# Replacements in an antibody Fv against muconolactone Delta-isomerase

The starting design was an antibody Fv modelled against a largely helical face of muconolactone Delta-isomerase from Actinomycetes. All structures and binding changes here were predicted by a model, not measured. Numbering runs sequentially along each chain, without an antibody scheme.

Target: MEFLVRVDVSHVFELPAAERDDVIRREQERGRDLLARGVIKHFWTLVGKRANVGVWVAADAEELHDVLSDLPIWPWADIEVTPLITHFLVTEAK

Starting design: VH: QVQLQESGPGLVKPSQTLSLTCSFSGFSISTSAYGGGWIRQPSGKGLEWLAYILRNGKTNYNPSLKSRLTISKDTSKNQVSLKITSVTAADTAVYFCARMYHSGLKYWGQGTLVTVSS VL: DIQMTQSTSSLSASVGDRVTITCRASQRVSDLLAWYQQKPGKAVKLLIYYISSLASGVPSRFSGSGSGTDYTLTISSLQQEDFATYFCQQSLNFIATFGQGTKLEIK

The heavy chain covered target V39, V57 and V67, with heavy R99 salt-bridged to target E63. The light chain met the charged stretch from target R25 to R37 and also reached target D70. Each candidate was built on the best design so far, the incumbent, and compared with it.

## Heavy A33→R / light S91→D

Heavy A33 rested against target V39, and light S91 hydrogen-bonded to target R37. Predicted affinity was lower, so the starting design remained the incumbent. The candidate could not be placed reliably, leaving no contacts to interpret. A long, charged arginine may have been a poor fit beside valine.

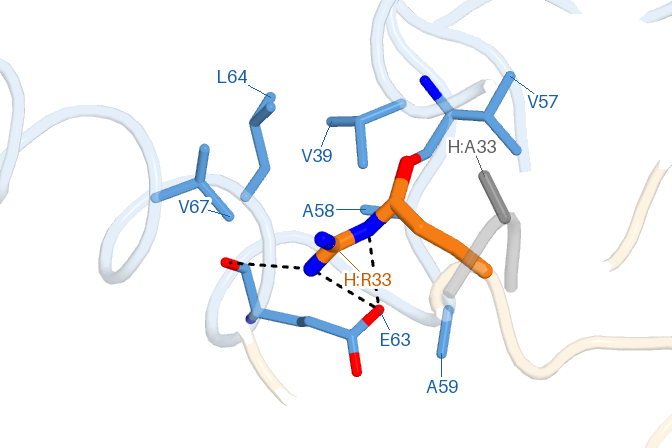
Heavy A33→R with target V39, V57, A59 and E63, showing the old side chain in gray, the new in orange and the target in blue. Each close-up shows one of several predicted models, with close polar atoms joined by dashes; the text goes by what most predictions agree on, which may be fewer bonds.

## Light L32→F / light S91→D

Light L32 lay against target D33, while light S91 made its hydrogen bond to target R37. Predicted affinity was far higher, and this candidate became the incumbent.

Light F32 spread across target E29, R30 and D33, whereas light D91 only grazed target R37. An aromatic ring can cover the carbon portions of charged side chains, and aspartate complements arginine's charge. Either could have helped, but neither replacement was tested alone.

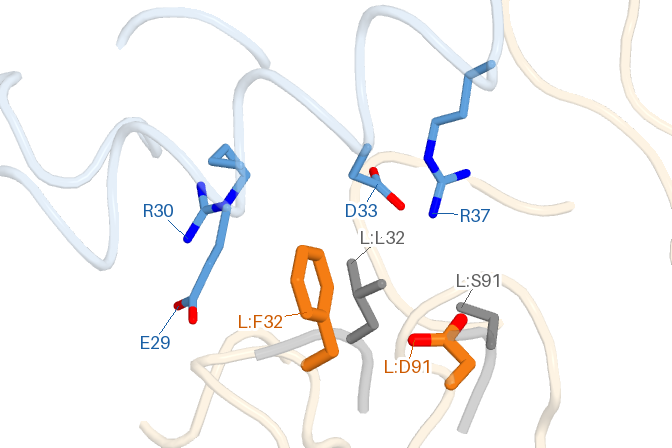
Light L32→F / light S91→D with target E29, R30, D33 and R37.

## Heavy G36→Y / light I95→T

Neither heavy G36 nor light I95 touched the target consistently. The candidate had lower predicted affinity and was set aside. The new residues made no lasting contact either, so the interface did not explain the drop.

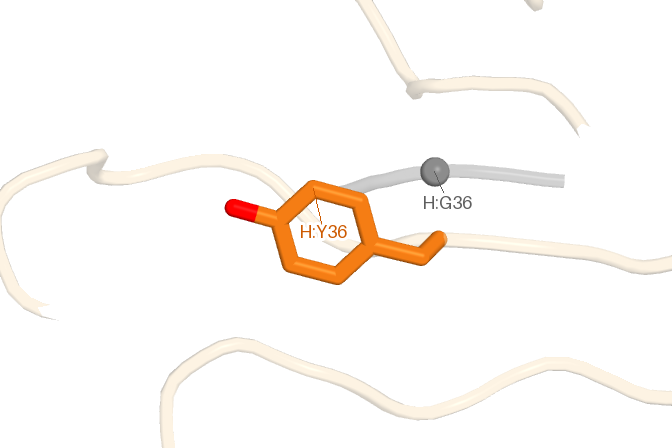
Heavy G36→Y, with no target residue near enough to draw.

## Heavy L54→Y / light R28→N

Heavy L54 leaned on target R37. Light R28 formed a salt bridge with target E29 and lay against the like-charged target R25. Replacing both lowered predicted affinity.

Heavy Y54 still met target R37, but light N28 disengaged, and heavy H102 lost a backbone hydrogen bond to target R37. Asparagine probably lacked the reach and charge to hold target E29, though the tyrosine may also have contributed.

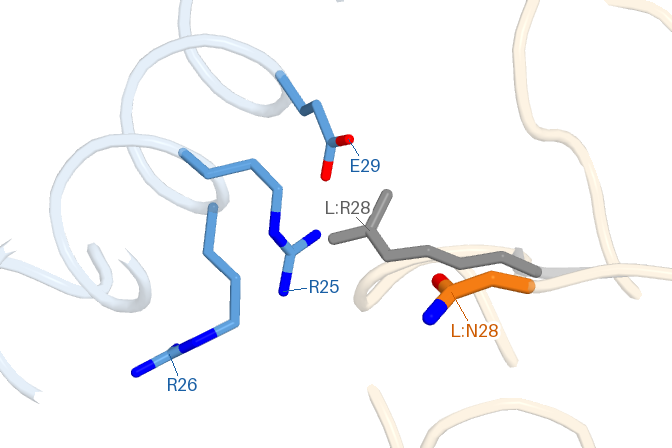
Light R28→N with target R25, R26 and E29.

## Heavy L54→F / heavy R99→Q

Heavy L54 contacted target R37, and heavy R99 paired with target E63. Predicted affinity came out lower than the incumbent's.

Heavy F54 kept the packing, but heavy Q99 found no steady partner, and light R28 lost its salt bridge to target E29. Weaker charge pairing was a plausible cause, although a cost from the ring at heavy 54 could not be excluded.

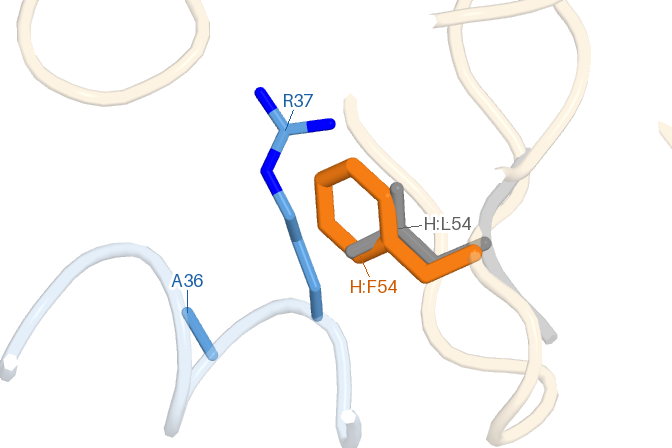
Heavy L54→F with target A36 and R37.

## Heavy A33→R / light F32→A

Heavy A33 brushed target R37, V39, V57 and E63, while light F32 covered target E29, R30 and D33. The pair gave far lower predicted affinity, and no dependable binding arrangement emerged. Losing the ring, crowding the valines with arginine, or both could have been responsible.

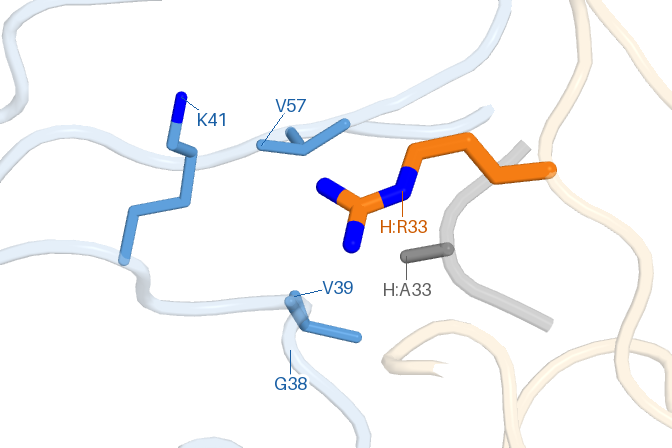
Heavy A33→R, laid onto the incumbent's pose, with target G38, V39, K41 and V57.

## Heavy S32→R / light Y49→D

Heavy S32 lightly touched target A59 and E63. Light Y49 lay against target D70 and hydrogen-bonded to it. For this candidate, predicted affinity was far lower.

Heavy R32 reached target A59, while light D49 made no stable contact. Light S53 picked up a hydrogen bond to target D70. Trading the tyrosine for a short acid near another acid probably hurt, though the arginine's share was unknown.

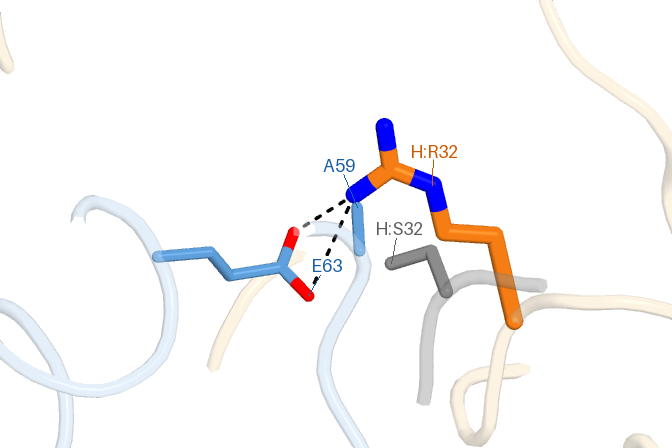
Heavy S32→R with target A59 and E63.

## Heavy S32→V / heavy R99→Y

Heavy S32 skimmed target A59 and E63, and heavy R99 was salt-bridged to the latter. The result was lower predicted affinity. Neither new side chain held on to the target. Tyrosine, like glutamine, carries no positive charge to complement target E63, which may explain the loss.

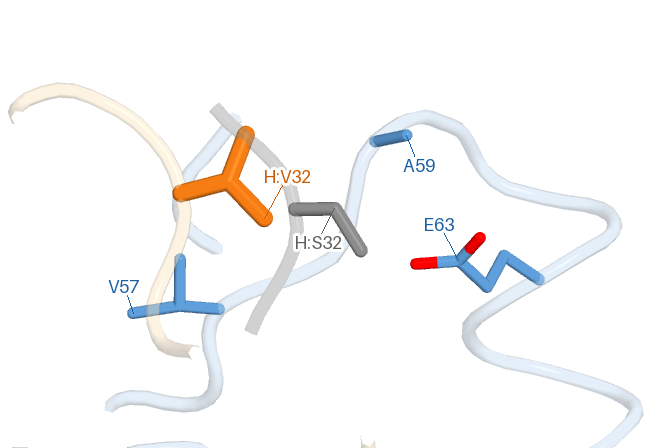
Heavy S32→V with target V57, A59 and E63.

## Heavy A33→G / heavy Y101→H

Heavy A33 sat loosely by target V39 and V57. Heavy Y101 lay against target E63 and hydrogen-bonded to target D66. Predicted affinity was essentially unchanged, and the incumbent stayed.

Heavy G33 kept only glancing contacts, while heavy H101 hydrogen-bonded to target E63. That bond may have offset those lost here and at target A36 and R37.

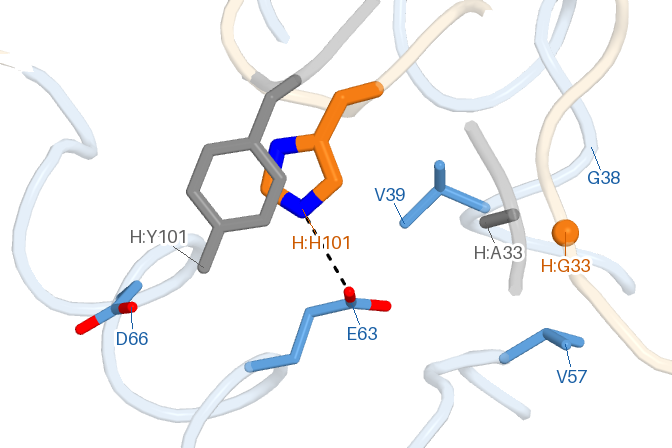
Heavy A33→G / heavy Y101→H with target G38, V39, V57, E63 and D66.

## Heavy S32→I / heavy Y101→D

Heavy S32 made faint contact with target A59 and E63, and heavy Y101 engaged target E63 and D66. The candidate roughly matched the incumbent in predicted affinity and was not kept.

Heavy I32 had no steady partner. Heavy D101 made a backbone hydrogen bond to target R37 but brought its negative charge near target E63. Heavy R99 lost its salt bridge to that glutamate, while heavy Y34 gained a hydrogen bond to it, perhaps compensating.

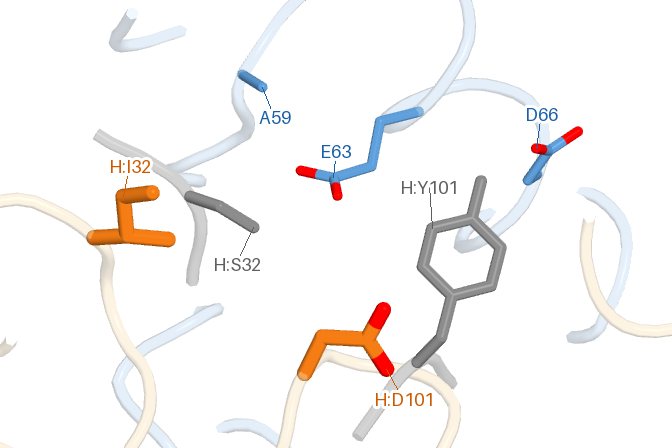
Heavy S32→I / heavy Y101→D with target A59, E63 and D66.

## Heavy A33→F / heavy K58→Y

Heavy A33 bordered target V39 and V57, and heavy K58 just reached target A36. Predicted affinity held about level, leaving the incumbent in place.

Neither ring settled against the target, so the added bulk apparently offered little. Heavy Y34 again hydrogen-bonded to target E63 as the heavy R99 salt bridge disappeared, suggesting that this glutamate could be satisfied in different ways.

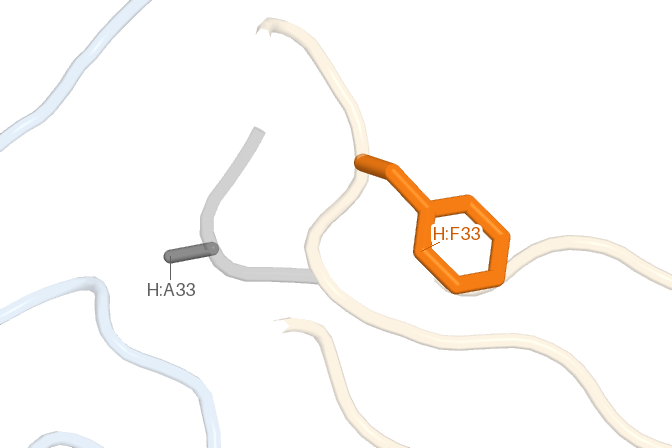
Heavy A33→F, with the old binder laid onto the new pose and no target residue near enough to draw.

## Heavy M100→V / light S53→K

Heavy M100 grazed target R37, and light S53 was in slight contact with target D70. With higher predicted affinity, the candidate took over as incumbent.

Light K53 lay along target D70 and formed a salt bridge with it, while heavy V100 remained marginal. The gain came despite heavy Y101 and H102 losing contacts around target D66 and V67. Lysine's reach and charge offered the likeliest explanation, although the valine's effect was not separated.

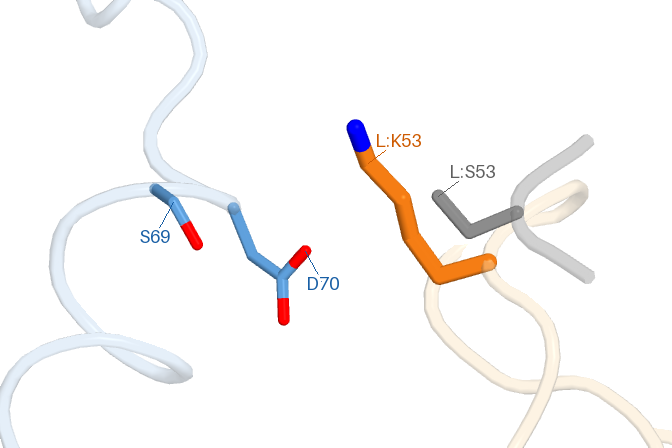
Light S53→K with target S69 and D70.

## Heavy S103→L / light K53→H

Heavy S103 brushed target D33 and R37, and light K53 paired with target D70. These replacements lowered predicted affinity and were dropped.

Heavy L103 scarcely met target R37. Light H53 still lay against target D70, but with a hydrogen bond in place of the salt bridge. Mostly neutral histidine was probably a weaker partner for aspartate. Light F32 also slipped off target R30, and light D91 came near the like-charged target D33.

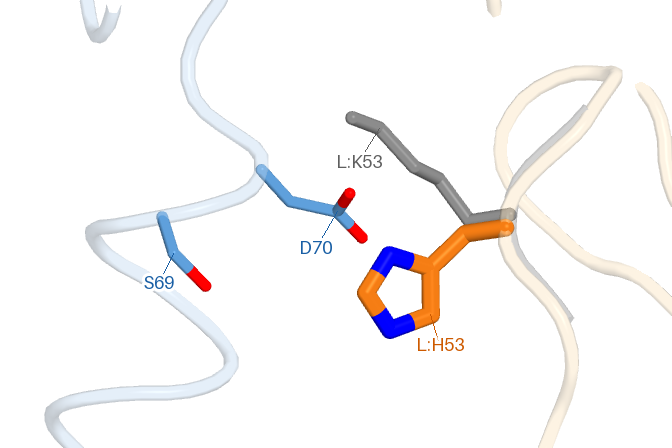
Light K53→H with target S69 and D70.

## Light D31→Q / light F94→Y

Light D31 formed salt bridges with target R26 and R30, while light F94 lay across target D33, A36 and R37. Predicted affinity was lower with the pair replaced.

Light Q31 hydrogen-bonded to target R30 and the backbone of target R26, and light Y94 retained only target A36. Neutral hydrogen bonds may not have made up for the charge pairing, but the reduced packing could also have mattered.

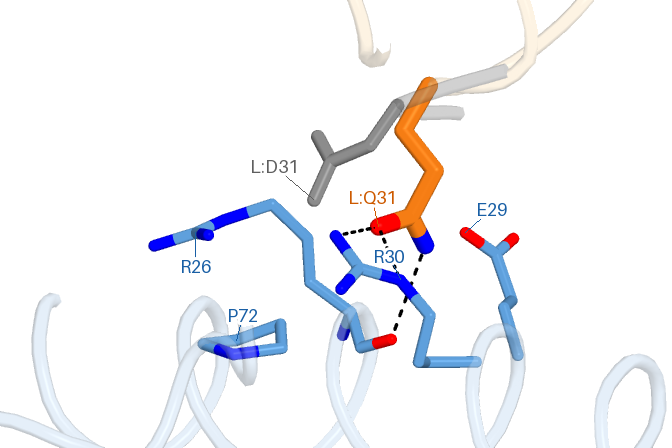
Light D31→Q with target R26, E29, R30 and P72.

## Heavy S103→G / light D31→E

Heavy S103 sat at the fringe of target D33 and R37, and light D31 bridged target R26 and R30. Lower predicted affinity left the incumbent standing.

Heavy G103 lost contact, whereas light E31 preserved the salt bridges. Elsewhere, light K53 lost its salt bridge to target D70. The longer acid or the more flexible glycine may have shifted how the Fv sat.

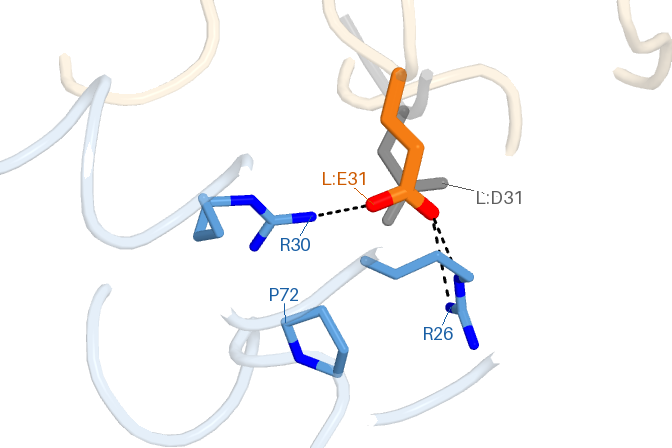
Light D31→E with target R26, R30 and P72.

## Heavy N56→Y / light F94→L

Heavy N56 lightly touched target A36, and light F94 covered target D33, A36 and R37. Predicted affinity was higher, and both replacements were carried forward.

Heavy Y56 only grazed target K41, and light L94 rested on target R37 alone. These contacts did not explain the gain.

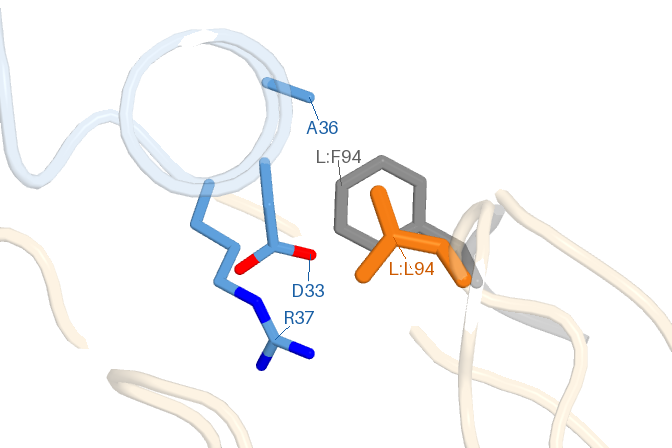
Light F94→L with target D33, A36 and R37.

## Heavy N56→Y / M100→V with light L32→F / S53→K / S91→D / F94→L

The best design overall carried these replacements. Its predicted affinity was far higher than the starting design's, and its interface was modelled with confidence.

Final design: VH: QVQLQESGPGLVKPSQTLSLTCSFSGFSISTSAYGGGWIRQPSGKGLEWLAYILRYGKTNYNPSLKSRLTISKDTSKNQVSLKITSVTAADTAVYFCARVYHSGLKYWGQGTLVTVSS VL: DIQMTQSTSSLSASVGDRVTITCRASQRVSDFLAWYQQKPGKAVKLLIYYISKLASGVPSRFSGSGSGTDYTLTISSLQQEDFATYFCQQDLNLIATFGQGTKLEIK

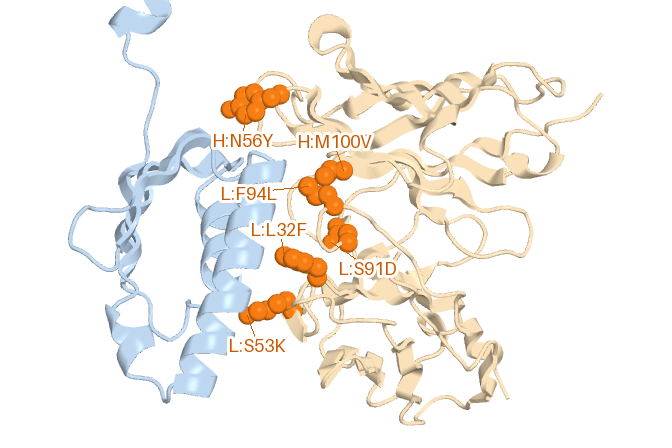
The whole final complex, with the target in pale blue, the binder in pale orange and side chains differing from the start as orange spheres.

## What the predictions favored

On the light chain, the predictions favored complementary charges: R28 for target E29, D31 for target R26 and R30, K53 for target D70, and D91, which paired with target R37 in the final model. Aromatic packing accompanied these, with light F32 across target E29, R30 and D33 and light Y49 and Y50 at target D70. Leucines at light 94 and heavy 54 lay against target R37.

On the heavy chain, the favored arrangement placed Y34, a positive R99 and Y101 around target E63, with A33 against target V39 and V57. Heavy 101 tolerated histidine or aspartate, and heavy 33 glycine or phenylalanine, without predicted gain.

Because replacements came in pairs, preferences at single positions remained inferences. Within that limit, the predictions argued against arginine at heavy 32 or 33, rings at heavy 54, and neutral residues at heavy 99 or light 28, 31 and 53. Even glutamate at light 31 came with lower predicted affinity. The largest predicted losses came in candidates that removed the ring at light 32 or 49 while adding an arginine at heavy 33 or 32.